# Design review: a nanobody against a PTS enzyme IIB component

The target was the lichenan-specific enzyme IIB component of a bacterial phosphotransferase system (PTS), a system that couples sugar uptake to phosphorylation.

Target sequence: MKILLVCAGGMSTSLVMKKIRAAFGEDEADWSVNADSVENLEQIIDDYDVVLLGPQIGYKKNQLLEMAKEKNKPLDVINSMDYGMGNGINILKQIKKMINK

Starting nanobody (VHH, 126 residues): QVQLQESGGGLVQAGGSLRLSCAASGNTRSINAVGWYRQAPGKERELVASINIYGDTNYADSVKGRFTISRDNAKNTVYLQMNSLKPEDTAVYYCAALTLTDIDGGGGQYNASFYWGQGTQVTVSS

Here is the predicted structure of the unmutated complex.
């Protein structure tokens, strides 16, 4: 699974990616997490299996969801509380629910 | 700065109900989401329910169908309605808020800060 985080930037993006990677077990051994800007999303979305939006750009969800749905890519906003806590385990659970695992 | 004040905790029989309240004050316009956490003795604090500024809600699997989070914007208050309570729900319940503050006047940079209430005890007797 290739996971894309789409954020406005800032230090919490790097921390959240680290926390998600740290939550990977044997079942996620070949999974990856990358981050990019919302401006690049339409160009790169086909390279990824699942898209998470940072809470800072949560207002763009409905707009981006239409494009992601057309490309058959799950897209949702990271739970704001888990993002703020850096709870990689819960964020991974959210990702697995989005991809039906 | 944001201040959070919980209320509504107490002792209740199994099968009973309680409603927790979390009143927010200070810079409440910066709040992006509010969540309820709980911590039983010797256990990690866990997210129970959350609601964001768009009205999206999330629940821990252990409380789905029994607990409901809601928001009253006029009162700057978030509620947790807890029904069909079990002894396993016994914990200190904490309200928490994620704030996002624009630091560059619309350039896309945000400070994220996390604020906690003092906690309110919920005890469910069998």
């Amino acid at each position: 699974m290739k996971i894309l985080l789409v954020c406005a930037g800032g230090m919490s993006t790097s921390l959240v990616m680290k926390k998600i990677r740290a939550a990977f077990g044997e079942d996620e051994a070949d999974w990856s997490v990358n981050a990019d800007s919302v401006e690049n999303l339409e160009q790169i979305i086909d390279d990824y299996d699942v898209v998470l939006l940072g809470p800072q750009i949560g207002y763009k969800k409905n707009q981006l969801l239409e494009m992601a749905k057309e490309k058959n890519k799950p897209l949702d906003v990271i739970n704001s509380m888990d993002y703020g806590m850096g709870n990689g385990i819960n964020i991974l659970k959210q990702i697995k629910k989005m991809i039906n695992k | 700065q944001v201040q959070l004040q919980e209320s509504g905790g107490g002792l209740v029989q199994a099968g009973g109900s309680l409603r927790l309240s979390c009143a927010a004050s200070g810079n409440t316009r910066s709040i992006n989401a509010v969540g309820w956490y709980r911590q039983a003795p010797g256990k990690e604090r866990e997210l129970v329910a959350s609601i964001n500024i768009y009205g999206d809600t999330n629940y821990a699997d252990s409380v789905k169908g029994r607990f409901t989070i809601s928001r009253d914007n006029a009162k700057n208050t978030v509620y947790l309605q807890m029904n069909s309570l079990k002894p396993e729900d016994t914990a200190v319940y904490y309200c928490a808020a994620l704030t996002l503050t624009d630091i560059d006047g619309g350039g896309g940079q945000y400070n994220a800060s996390f604020y906690w209430g003092q906690g309110t005890q919920v005890t469910v007797s069998s």

The site on the target comprised a helical stretch from Ser80 to Met85, the loop residues Asn79, Pro55 and Gln56, and nearby helical residues including Gly58 and Tyr59. Numbering is sequential along each chain and follows no antibody scheme.

Every structure and binding effect described here was a computational prediction, not a measurement. Each design was compared with its parent, the best design up to that point.

## CDR3 and the flanks of target Met81

The first design carried Gln109Asn in CDR3, and predicted affinity was about preserved. Gln109 had only grazed target Gly10, whereas the shorter asparagine hydrogen-bonded to the backbone of target Met11. The new bond brought no clear benefit, and the mutation was not kept.

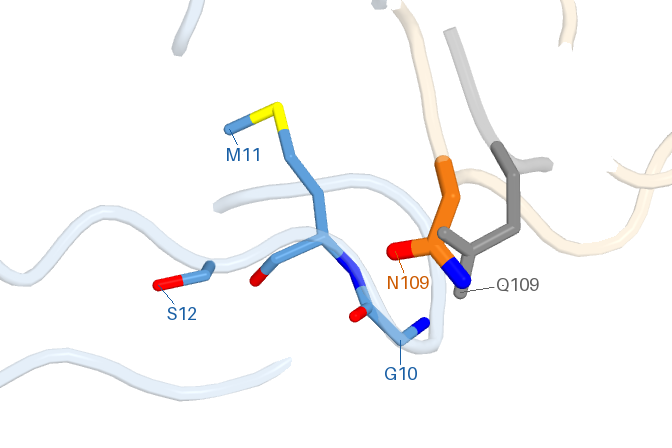
Gln109Asn, with the old side chain in gray, the new one in orange, and target Gly10, Met11 and Ser12 in blue. Only one of the repeated predictions is pictured each time, with dashes for its possible hydrogen bonds; the discussion ignores those that don't recur across predictions.

Introducing Gly35Val in CDR1 sharply lowered predicted binding. The glycine had lain in slight contact with target Met81, and the variant could not be placed on the target with confidence. A branched side chain probably had no room there, and glycine stayed.

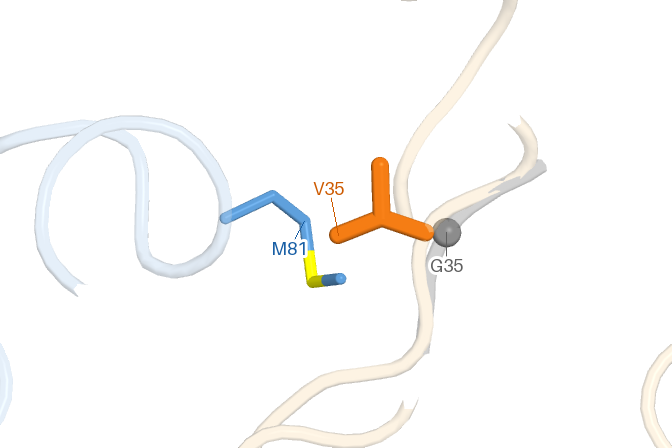
Gly35Val laid onto the parent's pose, beside target Met81.

Tyr110Arg in CDR3 was roughly neutral for modelled binding. The tyrosine had packed against target Gln56, which the arginine hardly reached. The ring's contact therefore seemed dispensable, but the parent remained as it was.

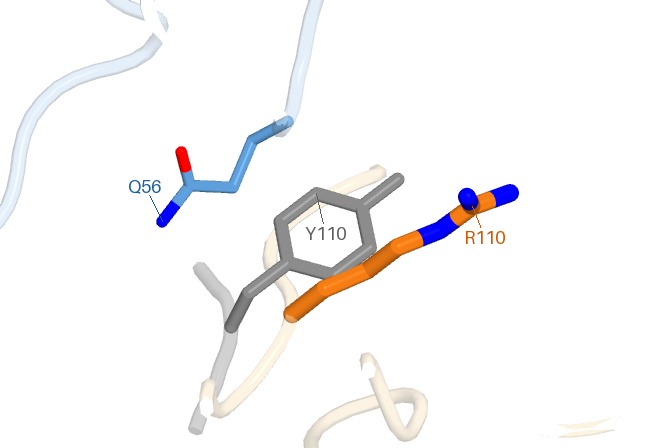
Tyr110Arg beside target Gln56.

Ser50His in CDR2 was flagged as probably far looser than the parent in the prediction. Ser50 had hydrogen-bonded to target Asn79, and with histidine no reliable binding mode emerged. The ring may have been too bulky for a place suited to a small hydroxyl, and it was not adopted.

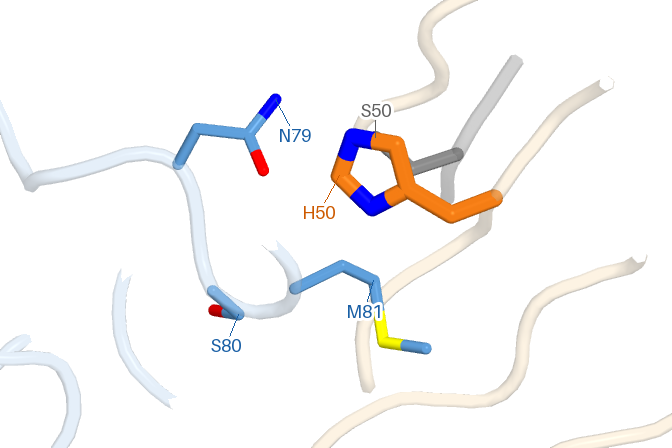
Ser50His with target Asn79, Ser80 and Met81.

In the Tyr110Lys design, the binder's computed hold on the target was stronger. Like arginine, lysine gave up the tyrosine's packing and only brushed target Gln56. Elsewhere, binder Leu98 took over from Leu100 in packing against target Pro55. These contacts did not clearly explain the gain, nor did charge alone, since arginine had made little difference. This design became the parent.

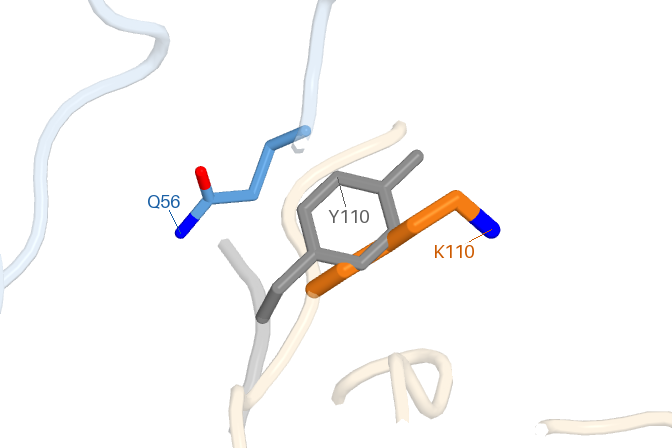
Tyr110Lys beside target Gln56.

## CDR2 at target Gly58 and Tyr59

Where Tyr54Asn was made in CDR2, predicted affinity slipped. The tyrosine had rested against target Gly58 and hydrogen-bonded to the backbone of target Tyr59, while asparagine kept no lasting contact. Glycine leaves backbone exposed for a ring to cover, and the shorter side chain probably could not reach it. Tyrosine was retained.

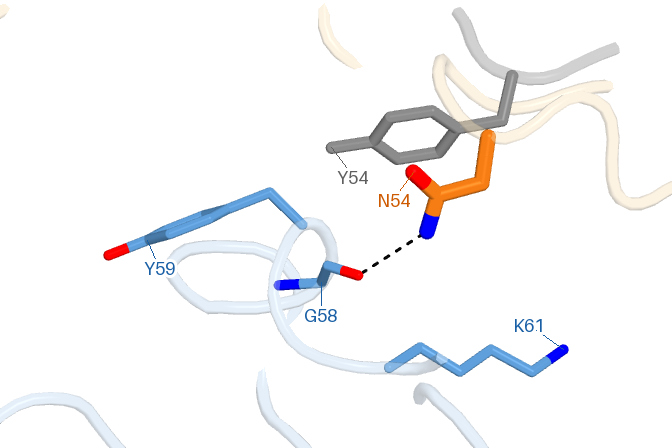
Tyr54Asn with target Gly58, Tyr59 and Lys61.

## CDR3 and CDR1 along the target's Ser80 to Met85 helix

Introducing Leu98Arg in CDR3 greatly lowered modelled binding. Leucine had packed against target Pro55 and Ser80, and the arginine design had no dependable pose. Burying a long, charged side chain against this largely nonpolar patch was probably too costly, and the mutation was dropped.

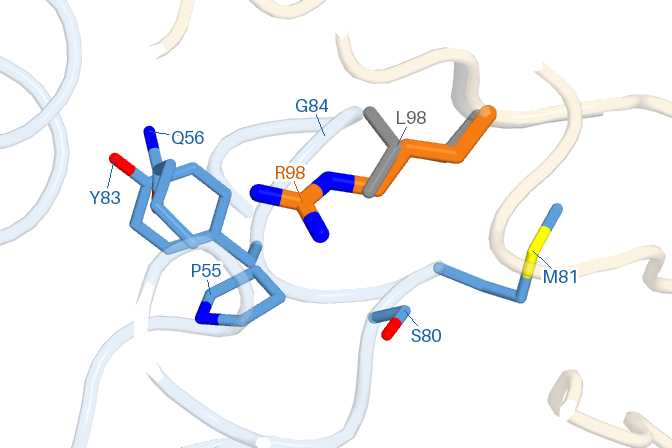
Leu98Arg laid onto the parent's pose, among target Pro55, Gln56, Ser80, Met81, Tyr83 and Gly84.

Ala112Pro in CDR3 was favorable for predicted binding. Alanine had made only glancing contact with target Ser12, Gln56 and Tyr83, whereas proline packed against that tyrosine. Proline often sits well on aromatic rings, and it may also have stiffened the loop in a useful shape. It was carried forward alongside Lys110.

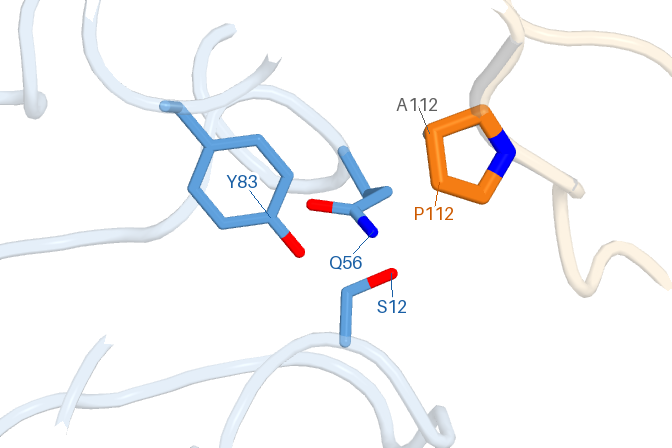
Ala112Pro with target Ser12, Gln56 and Tyr83.

The CDR3 combination of Gln109Leu, Pro112Ser and Ser113Arg was predicted to be looser than the parent. Leu109 skimmed target Ala8 and Gly9, much as glutamine had skimmed Ala8, and binder position 113 had no stable contact before or after. Ser112 lost the proline's packing on target Tyr83. That loss was a plausible cause, though it was not isolated, and none of the three was kept.

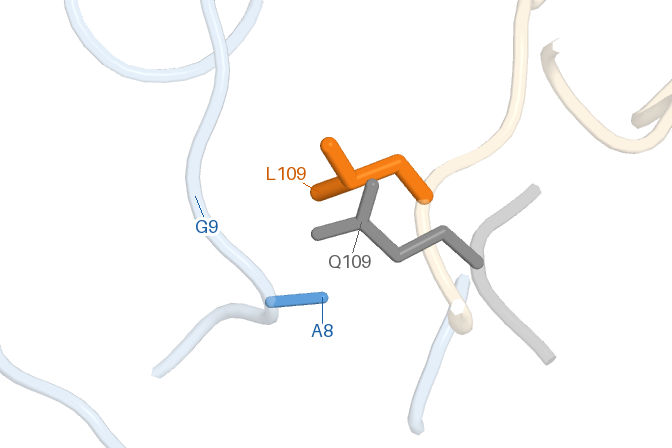
Gln109Leu near target Ala8 and Gly9.

In the design with Ala33Ile, Tyr54Met and Phe114Leu, one mutation in each CDR, the computed hold was far weaker. In the parent, Ala33 had lightly touched target Ser80 and Met81, Tyr54 had engaged target Gly58 and Tyr59, and Phe114 had covered target Met81, Gly84 and Met85. The variant gave no trustworthy complex and was set aside. Crowding at position 33 or the loss of the rings could have contributed.

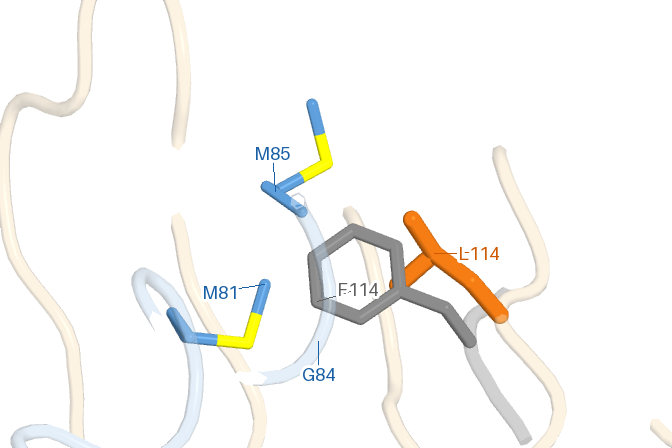
Phe114Leu with target Met81, Gly84 and Met85.

Where Ala33Ser, Pro112Ala and Phe114Leu were made together, predicted affinity fell steeply. Ser33 gained a hydrogen bond to target Ser80 and packing against target Met81. However, Ala112 only grazed target Tyr83, and Leu114 kept target Gly84 and Met85 but lost Met81. Undoing the proline probably accounted for part of the fall, while the other two effects could not be separated. The parent stood.

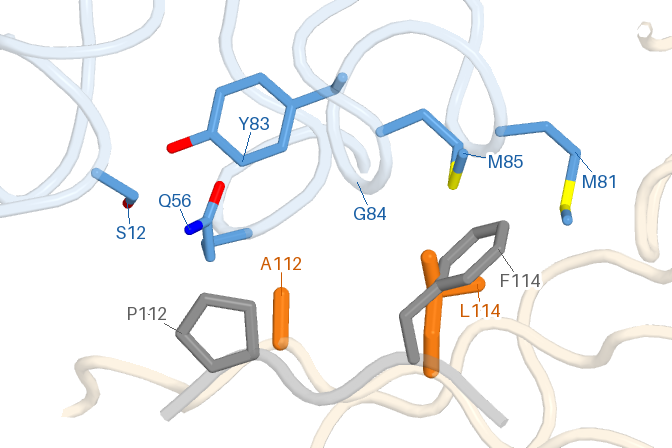
Phe114Leu and Pro112Ala with target Ser12, Gln56, Met81, Tyr83, Gly84 and Met85.

Introducing Ala97Leu, Leu100His and Gln109Thr in CDR3 lowered expected binding by a wide margin. Ala97 had just reached target Met81, Leu100 had packed against target Gln56, and Gln109 had brushed target Ala8. No convincing pose was found, and the set was discarded. Added bulk beside target Met81 was one possible cause, as with Gly35Val, but no single mutation could be blamed.

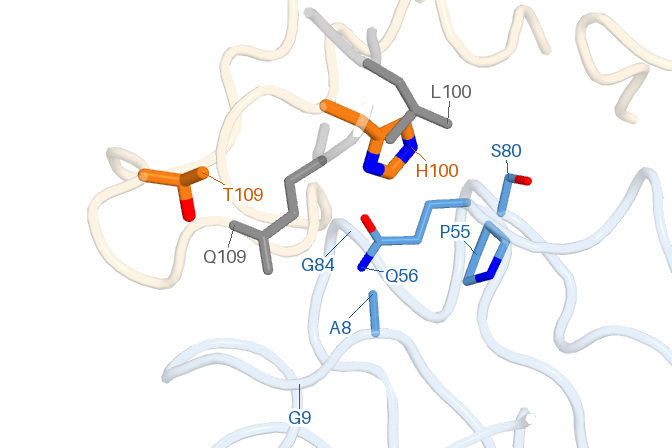
Leu100His and Gln109Thr with target Ala8, Gly9, Pro55, Gln56, Ser80 and Gly84.

Arg29Asp in CDR1, combined with Leu98Phe and Phe114Leu, was favorable for predicted binding. Binder position 29 made no persistent contact in either form. Phe98 kept the leucine's packing on target Pro55 and Ser80 and extended it to Met81, Tyr83 and Gly84. Leu114 again lost target Met81 while holding Gly84 and Met85. The new ring may have filled the patch more fully, with the smaller residue at 114 making room, although no design tested this separately. All three mutations entered the parent.

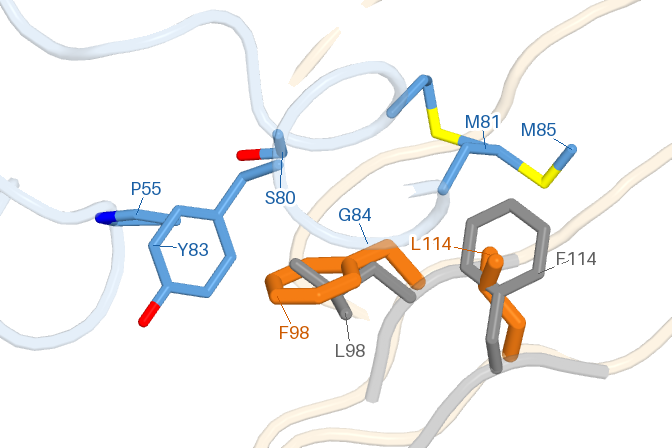
Leu98Phe and Phe114Leu against target Pro55, Ser80, Met81, Tyr83, Gly84 and Met85.

## CDR2 at target Asn79

Ser50Asn was flagged as probably looser than the parent when modelled. Asparagine kept the hydrogen bond to target Asn79, and both it and binder Ala33 gained packing on target Met81. In exchange, binder Leu47 lost that methionine, and binder Tyr54 lost its packing on target Gly58 and its bond to the Tyr59 backbone. The larger side chain seemed to displace its neighbors, consistent with the histidine result, and serine stayed.

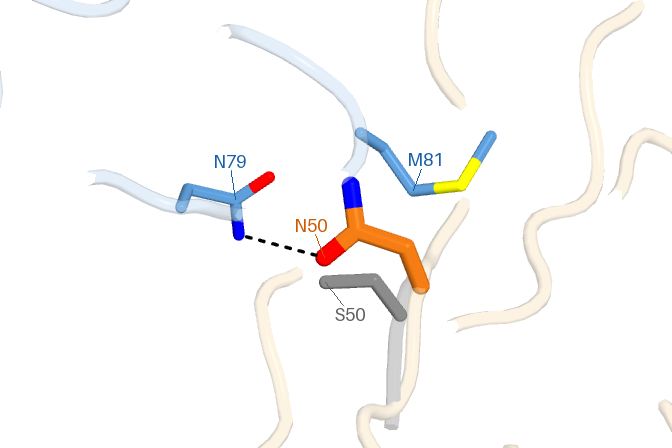
Ser50Asn with target Asn79 and Met81.

## The contacts at target Gly84, Met85 and Lys61

In the Leu114Tyr design, the predicted hold on the target was much weaker. Tyrosine still packed on target Gly84 and hydrogen-bonded to the backbone of target Ser80 and Gly84, but it lost the leucine's packing on Met85. Binder Phe98 also came away from target Tyr83 and Gly84. The two rings probably competed for space, at a cost the new bonds did not repay. Leucine was retained.

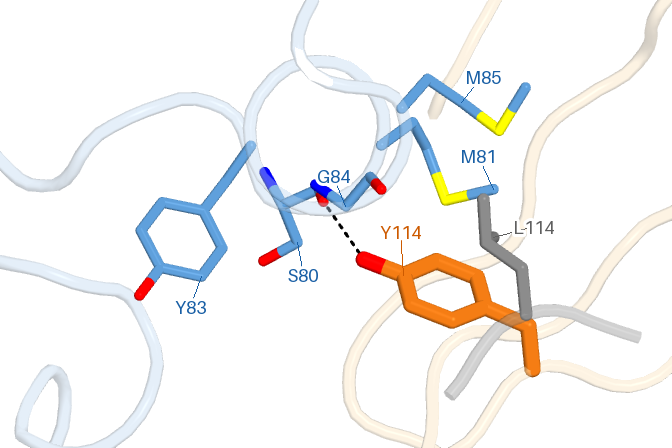
Leu114Tyr with target Ser80, Met81, Tyr83, Gly84 and Met85.

Where Asp56Glu in CDR2 was made together with Lys110Arg and Leu114Ile, computed affinity slipped. The longer Glu56 turned a marginal contact with target Lys61 into a salt bridge. Arg110 grazed target Gln56 as lysine had, and Ile114 kept the packing on target Gly84 and Met85. The contacts did not explain the decline, although arginine had already fared less well than lysine at 110. These mutations were not kept.

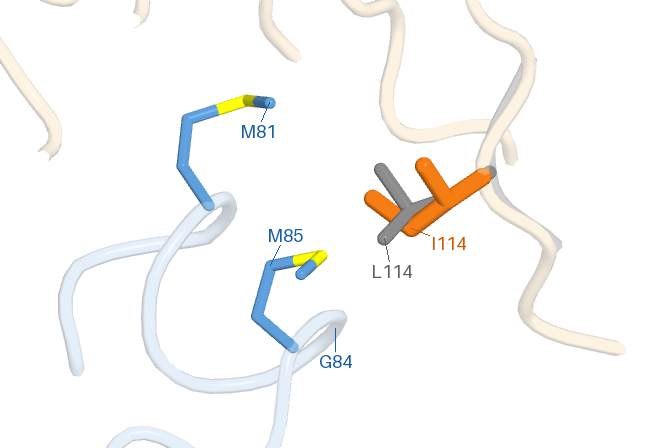
Leu114Ile with target Met81, Gly84 and Met85.

## The whole interface

The best design carried Arg29Asp, Leu98Phe, Tyr110Lys, Ala112Pro and Phe114Leu. It was predicted to bind far better than the starting nanobody, and its interface was modelled with confidence.

Final sequence: QVQLQESGGGLVQAGGSLRLSCAASGNTDSINAVGWYRQAPGKERELVASINIYGDTNYADSVKGRFTISRDNAKNTVYLQMNSLKPEDTAVYYCAAFTLTDIDGGGGQKNPSLYWGQGTQVTVSS

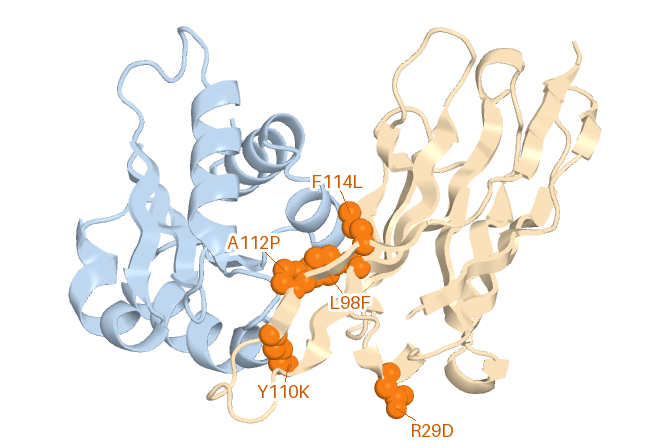
The final complex, with the target in pale blue, the binder in pale orange and the side chains that differ from the start as orange spheres.

The predictions favored a binder that covered the target's Ser80 to Met85 helix with nonpolar side chains. The best arrangement paired an aromatic Phe98 with a smaller, aliphatic Leu114, though these arrived together with Asp29. Framework residues Tyr37, Leu47 and Trp116 shared the packing on target Met81 and Met85, and binder Asn32 hydrogen-bonded to target Ser80. None of those four was varied, nor was binder Lys64, which remained near the like charge of target Lys97.

Around that core, the predictions favored a small hydrogen-bonding serine at binder position 50 and a tyrosine at 54 to reach target Gly58 and Tyr59. In CDR3, where Leu100 packed on target Gln56, they favored proline at 112 and lysine at 110. Each helped as a single mutation, though neither was among the main contacts of the final model.

They disfavored added bulk at binder positions 35 and 50, arginine at 98, and tyrosine at 114 alongside Phe98. Larger residues at 33 and 97 were also suspect, but were seen only in combinations. Designs that gained a hydrogen bond or salt bridge did not improve on their parents, so the predictions put close nonpolar fit ahead of extra polar contacts.